# Nanobody mutations against a RelE/ParE family toxin

The target was a type II toxin-antitoxin system RelE/ParE family toxin from Streptomycetaceae.

Target sequence: MAGGGPGAGYSIEIGPEVREWLQQCPLPEYRAVERAADRLVEDGELLSFPLSSHLGGGLRELRVGPMRITYWLAPGRRAVLADGLP

Starting nanobody, numbered sequentially along the chain: QVQLVESGGGLVQPGGSLRLSCAASGFTVSDYNMAWFRQAPGKEREGVSWLLALIDATTYVDSVKDRFTISRHNANNTVYLQMNMLKPEDTAIYYCAASSNFLLSYRERYFDYWGQGTQVTVSS

This is the structural model for those sequences.
Amino acid sequence: MAGGGPGAGYSIEIGPEVREWLQQCPLPEYRAVERAADRLVEDGELLSFPLSSHLGGGLRELRVGPMRITYWLAPGRRAVLADGLP
Amino acid sequence: QVQLVESGGGLVQPGGSLRLSCAASGFTVSDYNMAWFRQAPGKEREGVSWLLALIDATTYVDSVKDRFTISRHNANNTVYLQMNMLKPEDTAIYYCAASSNFLLSYRERYFDYWGQGTQVTVSS
Repeated sequence: MAGGGPGAGYSIEIGPEVREWLQQCPLPEYRAVERAADRLVEDGELLSFPLSSHLGGGLRELRVGPMRITYWLAPGRRAVLADGLP
Repeated sequence: QVQLVESGGGLVQPGGSLRLSCAASGFTVSDYNMAWFRQAPGKEREGVSWLLALIDATTYVDSVKDRFTISRHNANNTVYLQMNMLKPEDTAIYYCAASSNFLLSYRERYFDYWGQGTQVTVSS
């Protein structure tokens, strides 16, 4: 349908480090990250291995092939992507 | 107020070409993910082509790859879809859409702004 909202109510926020990292990603990797973000919107706190894992202290990581993106779930159904690793 | 207005649709023979335009007002097209979607009779609306704002890249659904080209003209705040080698299965209403949600461009539900659509009919 026209217009849209998040699946589980989550929105995605990207920090400046992740933004810069994504801007250097080749298109295939960028689209793979987009698919993982879509799953995070859909599943929220229920997103689990192998796409996500807990790092402790409320910190989680998205697992996209060899790429790792750390994130946490913030108040207001916000998923904040903080850092990315090749 | 955000507005998207599509134009350039029409009737064309198989193998022909059309250029669709999407004039935007209320925002700058280069700051948004821009996309073309289409809906054929009796089918769900599907994504066709995307301009991905964060990485300044274009991508296409496989069925139109190498036939369709999405582009942007900043002076006119307009997005175009050049459609070549048109086939009857390209017959659909074509919609321009915009999203400010970086990383969220695959599904139509992530697009906040939509045009009214323009009809493309490929028929002999």

All structures and binding effects described here were computed, not measured.

## S105D

Per the model, S105D probably lowered affinity sharply. In the parent, CDR3 residue S105 hydrogen-bonded to target R31 and E34, whereas the variant could not be placed reliably on the target. Serine can donate and accept hydrogen bonds, but charged aspartate only accepts them, and it may have been repelled by E34. The starting design remained the parent.

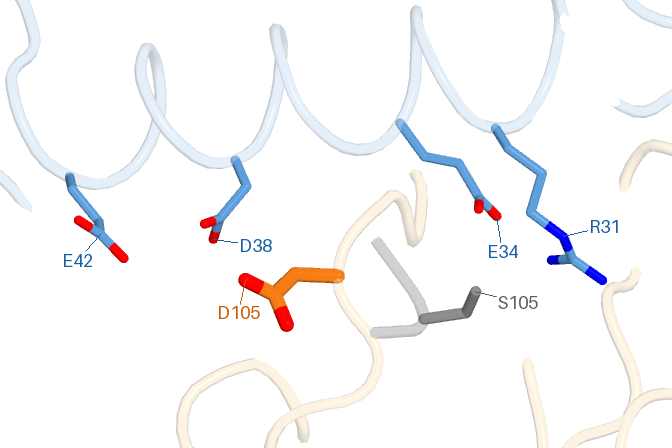
S105D near target R31, E34, D38 and E42, with the old side chain gray, the new one orange and target residues blue. The close-ups each come from a single predicted structure, whose polar contacts are dashed; a bond that most other predictions lack is treated as absent in the text.

## D31N

D31N left predicted binding essentially unchanged. Neither aspartate nor asparagine at this CDR1 position made a lasting contact with the target, which probably explains why removing the charge mattered so little. The mutation was not kept.

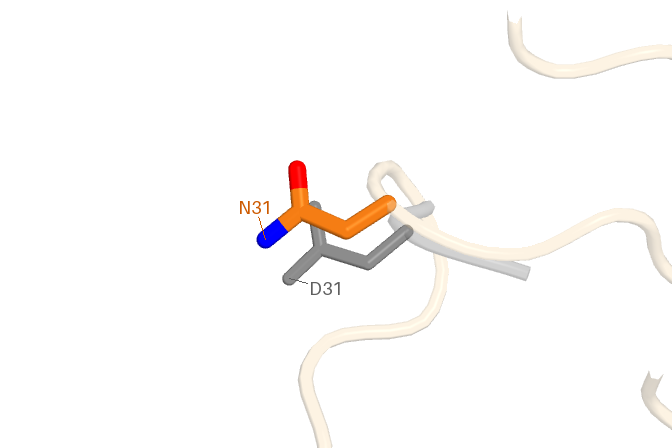
D31N, with no target residue close enough to be drawn.

## I55V and Y110R

The I55V/Y110R variant was predicted to bind worse than the parent. In CDR2, I55 had rested against target Q23, L27 and Y30, and the smaller valine lost L27. In CDR3, Y110 had touched and hydrogen-bonded to target D38. Arginine instead formed salt bridges with D38 and E42 and reached V41, while binder L104 gained contact with D38.

The new charge pairs may not have made up for the lost nonpolar contact, although the two effects could not be separated. Both mutations were dropped.

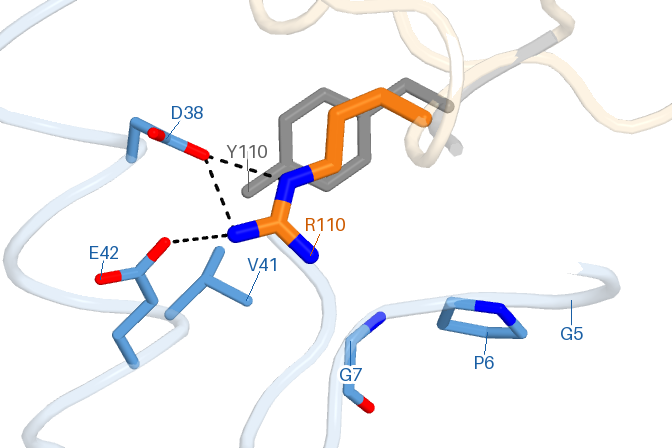
Y110R near target D38, V41 and E42.

## T59D and Y106W

With T59D and Y106W, the binder likely ranked above the parent in affinity. CDR2 residue T59 had only grazed target L27 and R31; aspartate lay against both and formed a salt bridge with R31. In CDR3, Y106 had contacted target R31, E34 and R35, hydrogen-bonding to R35 and the R31 backbone. Tryptophan exchanged these for a backbone hydrogen bond with E34.

Binder S105 also gained a backbone bond with E34, L104 traded target V41 for D38, and L54 lost its backbone bond with target Q23. Pairing an acid with R31 was a plausible benefit, but neither mutation was tested alone. This variant became the parent.

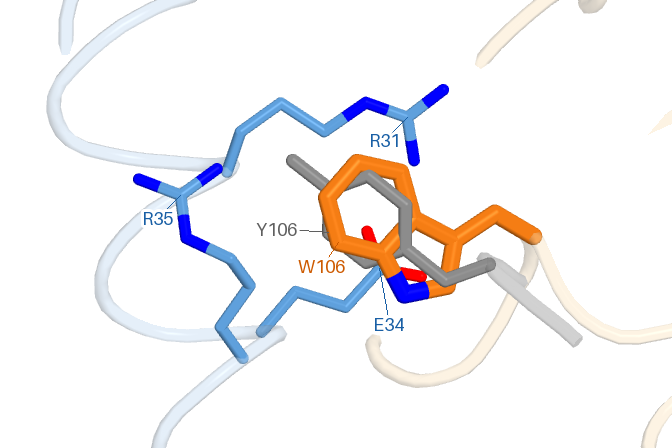
Y106W beside target R31, E34 and R35.

## Y110G

The Y110G variant gained predicted affinity. Glycine gave up all of the tyrosine's interactions with target D38, but other binder residues made new ones. W50 settled against target R31, and N101 and R109 hydrogen-bonded to the backbones of target I12 and D38, respectively. Meanwhile, L104 lost target A37 and D38, and W106 lost its backbone bond with E34.

Glycine has no side chain and allows unusual backbone angles, so it may have let CDR3 seat itself more favorably. Y110G was carried forward.

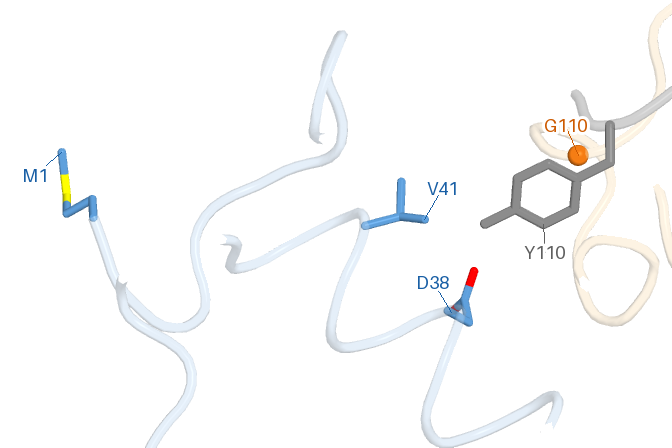
Y110G with target M1, D38 and V41.

## V29F and A53T

For the V29F/A53T variant, the computed strength of binding grew. Neither position 29 in CDR1 nor position 53 in CDR2 engaged the target consistently, before or after mutation. Elsewhere, binder L103 lost target A37, and S105 lost its hydrogen bond to target R31. These contacts did not explain the gain, though an indirect effect on loop shape was possible. Both mutations entered the parent.

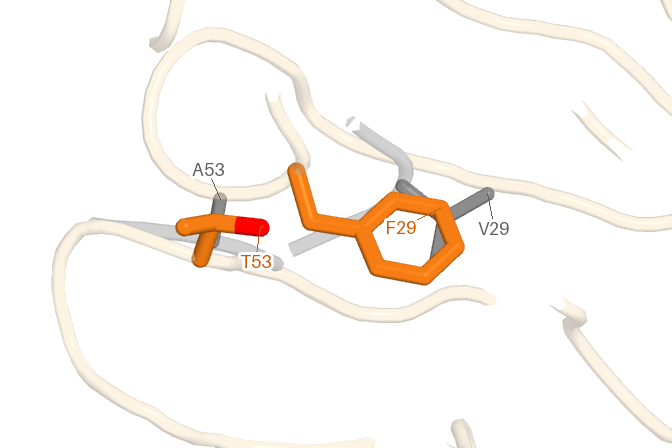
V29F and A53T, with no target residue near enough to be drawn.

## L54Y and R109L

According to the model, L54Y with R109L probably reduced affinity greatly. CDR2 residue L54 had nestled among target R19, L22, Q23 and Y30, whereas tyrosine reached only Q23. In CDR3, R109 had formed salt bridges with target D38 and E42 and bonded to the D38 backbone; leucine kept none of this.

Binder W50 and N101 also lost their contacts, while D59 gained contact with target R31 and R107 paired with E42. A poorly fitting ring and a missing positive charge could each have contributed. The parent was retained.

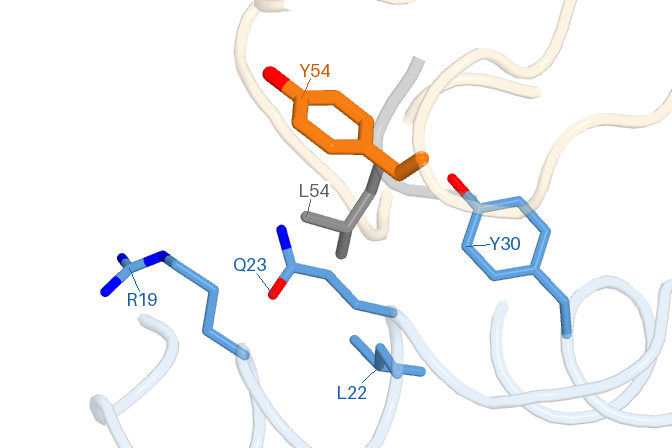
L54Y among target R19, L22, Q23 and Y30.

## W50F and R107V

W50F and R107V together weakened predicted binding substantially. CDR2 residue W50 had leaned against target R31, which the smaller phenylalanine only brushed. CDR3 residue R107 had lain along target D38 in a salt bridge, which the short, neutral valine could not form.

Binder N101 and L104 both lost target I12, although L103 gained A37 and L104 gained D38. Reduced reach at either mutated position may have loosened the interface. Neither mutation was kept.

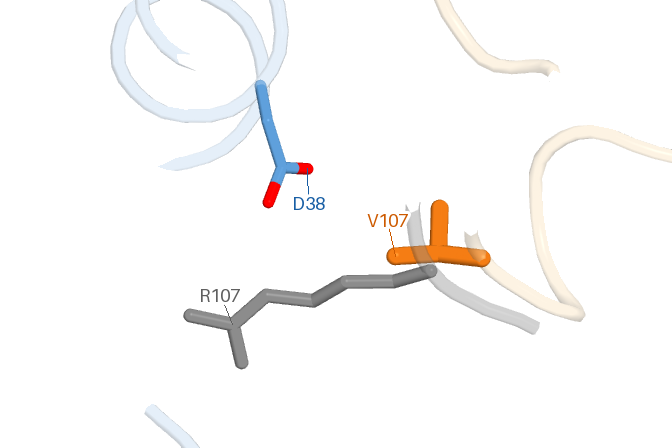
R107V beside target D38.

## I55V and R109S

The I55V/R109S variant was expected to bind far worse. Of the target residues around I55, valine kept Y30 but lost Q23 and L27. Serine lost all of R109's interactions with target D38 and E42, having neither the length nor the charge of arginine. Binder D59 gained contact with target R31, and L103 and L104 with A37, but apparently these did not compensate. The parent stayed in place.

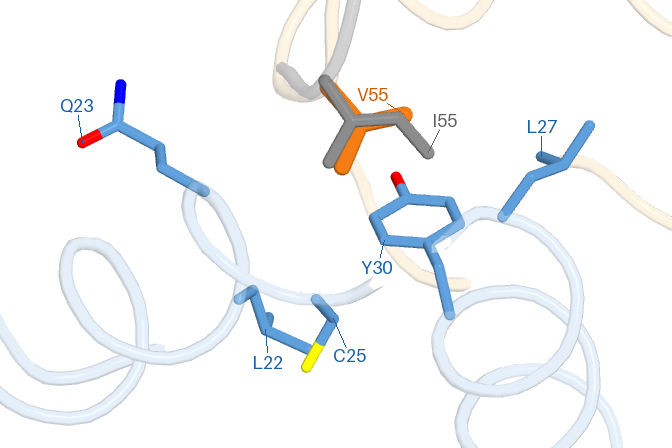
I55V near target L22, Q23, C25, L27 and Y30.

## L104P and W106Y

With L104P and W106Y, the binder likely fell below the parent in affinity. Binder L104 had touched target I12, whereas proline merely skimmed E34. By this stage W106 spanned target R31, E34, R35 and D38, and tyrosine retained only E34. Binder N101 also lost its bond to the I12 backbone.

Proline may have distorted CDR3, and the smaller ring covered less of the target helix, but their shares of the loss were unknown. Both were discarded.

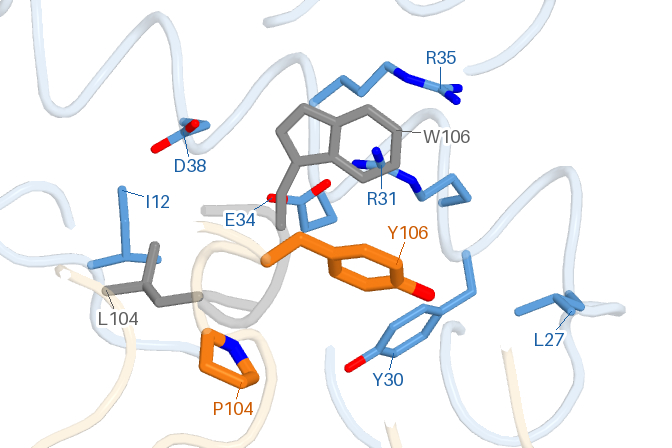
L104P and W106Y with target I12, R31, E34, R35 and D38.

## L52W and F102E

The L52W/F102E variant lost much of its predicted affinity. CDR2 residue L52 had sat against target Y30 and R31, while CDR3 residue F102 touched target R19 and made a backbone hydrogen bond with Y30. The variant yielded no dependable binding geometry, so its contacts could not be interpreted. Crowding by tryptophan and the replacement of a nonpolar ring by a charge were both possible causes. The parent was unchanged.

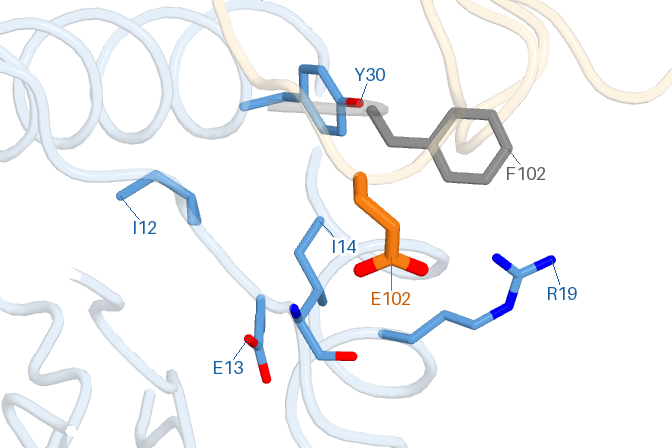
F102E near target I14, R19 and Y30, with the variant laid onto the parent's pose.

## L52N and T58I

For the L52N/T58I variant, modelled binding strength shrank drastically. In the parent's CDR2, L52 contacted target Y30 and R31, and T58 made only glancing contact with target L27. Again, the model found no convincing arrangement for the complex. Polar asparagine may have been a poor partner for the Y30 ring, though T58I could also have disturbed the loop. Neither was adopted.

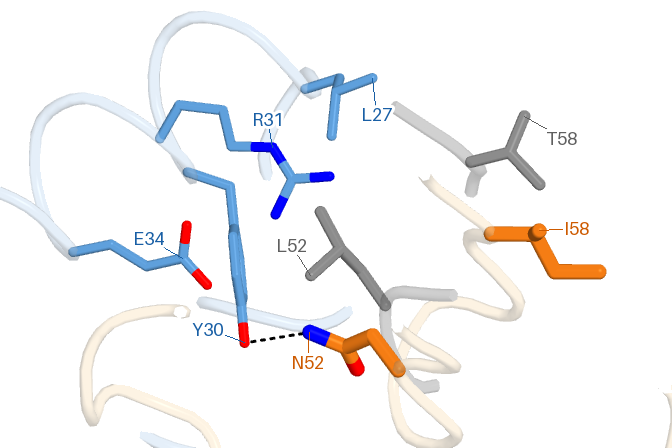
L52N and T58I near target L27, Y30, R31 and E34.

## A57L and R109K

Per the model, A57L with R109K probably caused a large drop in affinity. In CDR2, leucine firmed up A57's faint contact with target L27, but binder I55 lost that same residue. Lysine preserved R109's salt bridge with target E42 while losing both interactions with D38. Among other shifts, binder F102 lost target R19, and L103 traded E34 for Y30.

Arginine's broad guanidinium group can bridge partners that lysine's single amine may not, which suggested that charge alone was insufficient. A57L could also have been responsible, and both were dropped.

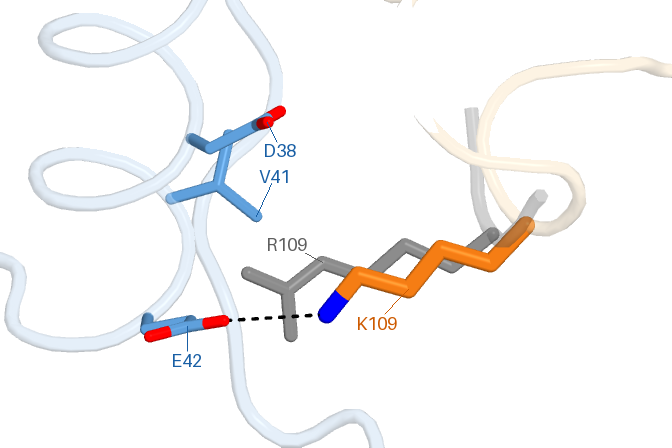
R109K near target D38, V41 and E42.

## F102E

F102E alone weakened predicted binding severely. Glutamate kept the backbone hydrogen bond with target Y30, touched I14 and turned the contact with R19 into a salt bridge. Binder R107 lost its close fit against target D38, while D59, L103 and L104 gained contacts.

The contacts did not readily account for so large a loss. Perhaps stripping water from a carboxylate beside nonpolar I14 cost more than the salt bridge returned. This mutation could also have accounted for much of the L52W/F102E result. F102 was retained.

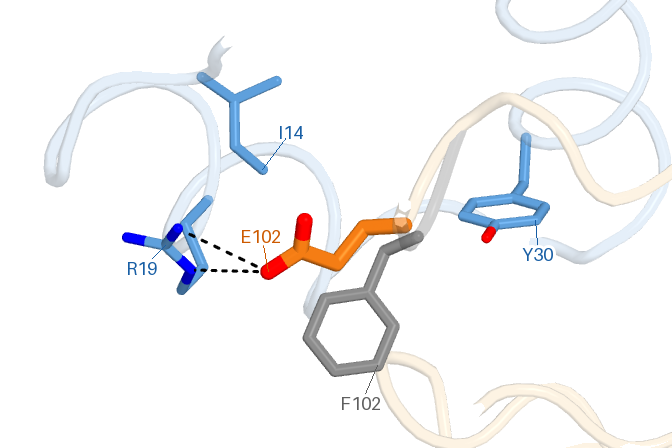
F102E beside target I14, R19 and Y30.

## I55L

The I55L variant was computed to bind worse. Leucine kept target L27 and Y30 but lost Q23. Binder W106 also lost target E34, R35 and D38, although L104 gained A37 and R109 drew against E42. Leucine and isoleucine are the same size but branch differently, so shape probably mattered here, as both valine variants had also hinted. I55 was kept.

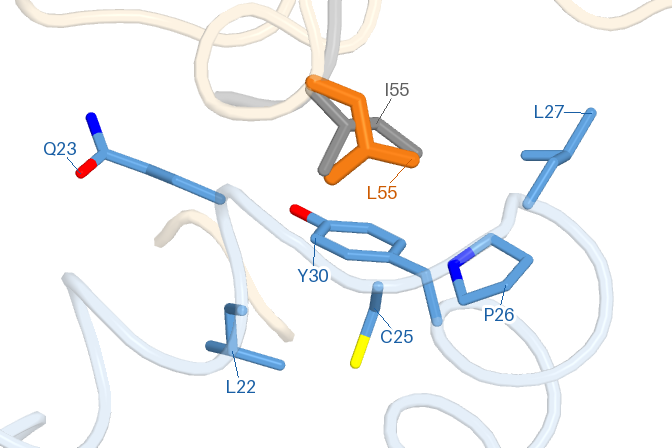
I55L near target L22, Q23, L27 and Y30.

## L52F

With L52F, the binder likely stood level with the parent in affinity. Phenylalanine preserved leucine's contacts with target Y30 and R31 and added L27. The site evidently had room for a somewhat larger nonpolar residue, but the extra contact brought no clear benefit. The mutation was not carried forward.

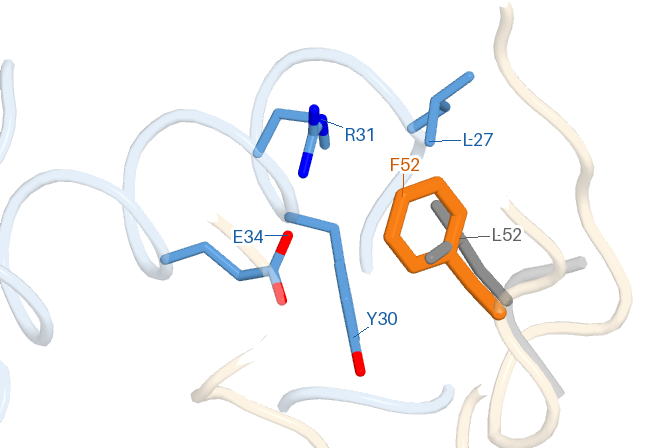
L52F with target L27, Y30, R31 and E34.

## The final design

The best design combined V29F, A53T, T59D, Y106W and Y110G. It was predicted to bind far better than the starting nanobody, with a confidently modelled interface.

Final sequence: QVQLVESGGGLVQPGGSLRLSCAASGFTFSDYNMAWFRQAPGKEREGVSWLLTLIDATDYVDSVKDRFTISRHNANNTVYLQMNMLKPEDTAIYYCAASSNFLLSWRERGFDYWGQGTQVTVSS

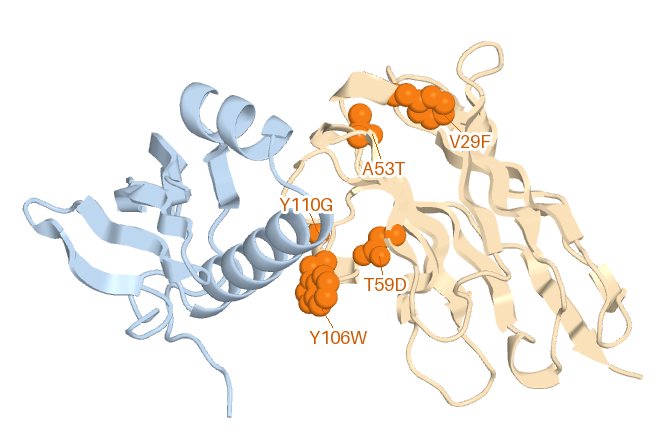
The final complex, with the target pale blue, the binder pale orange and side chains that differ from the start as orange spheres.

## What this target wants from a binder

The predictions favored nonpolar CDR2 side chains against the target surface formed by L22, Q23, L27 and Y30: leucine at 54, isoleucine at 55, and leucine or phenylalanine at 52. Binder W50 and D59 met target R31 with a large ring and a negative charge.

In CDR3, they favored F102, L103 and L104 against the region around target I12, I14, R19 and V33, with N101 bonding to the I12 backbone. Along the target helix, the preferred set was a small hydrogen-bonding S105 at E34, a broad W106 from R31 to D38, R107 at D38, and R109 bridging D38 and E42. Glycine was preferred to tyrosine at 110, despite making no steady contact.

The clearest changes to avoid were glutamate at 102, aspartate at 105 and leucine at 55, each unfavorable on its own. Every variant that replaced R107 or R109 also had much weaker predicted binding, though always alongside a second mutation. Overall, the predictions favored preserving nonpolar fit and both arginines over simply adding contacts or salt bridges.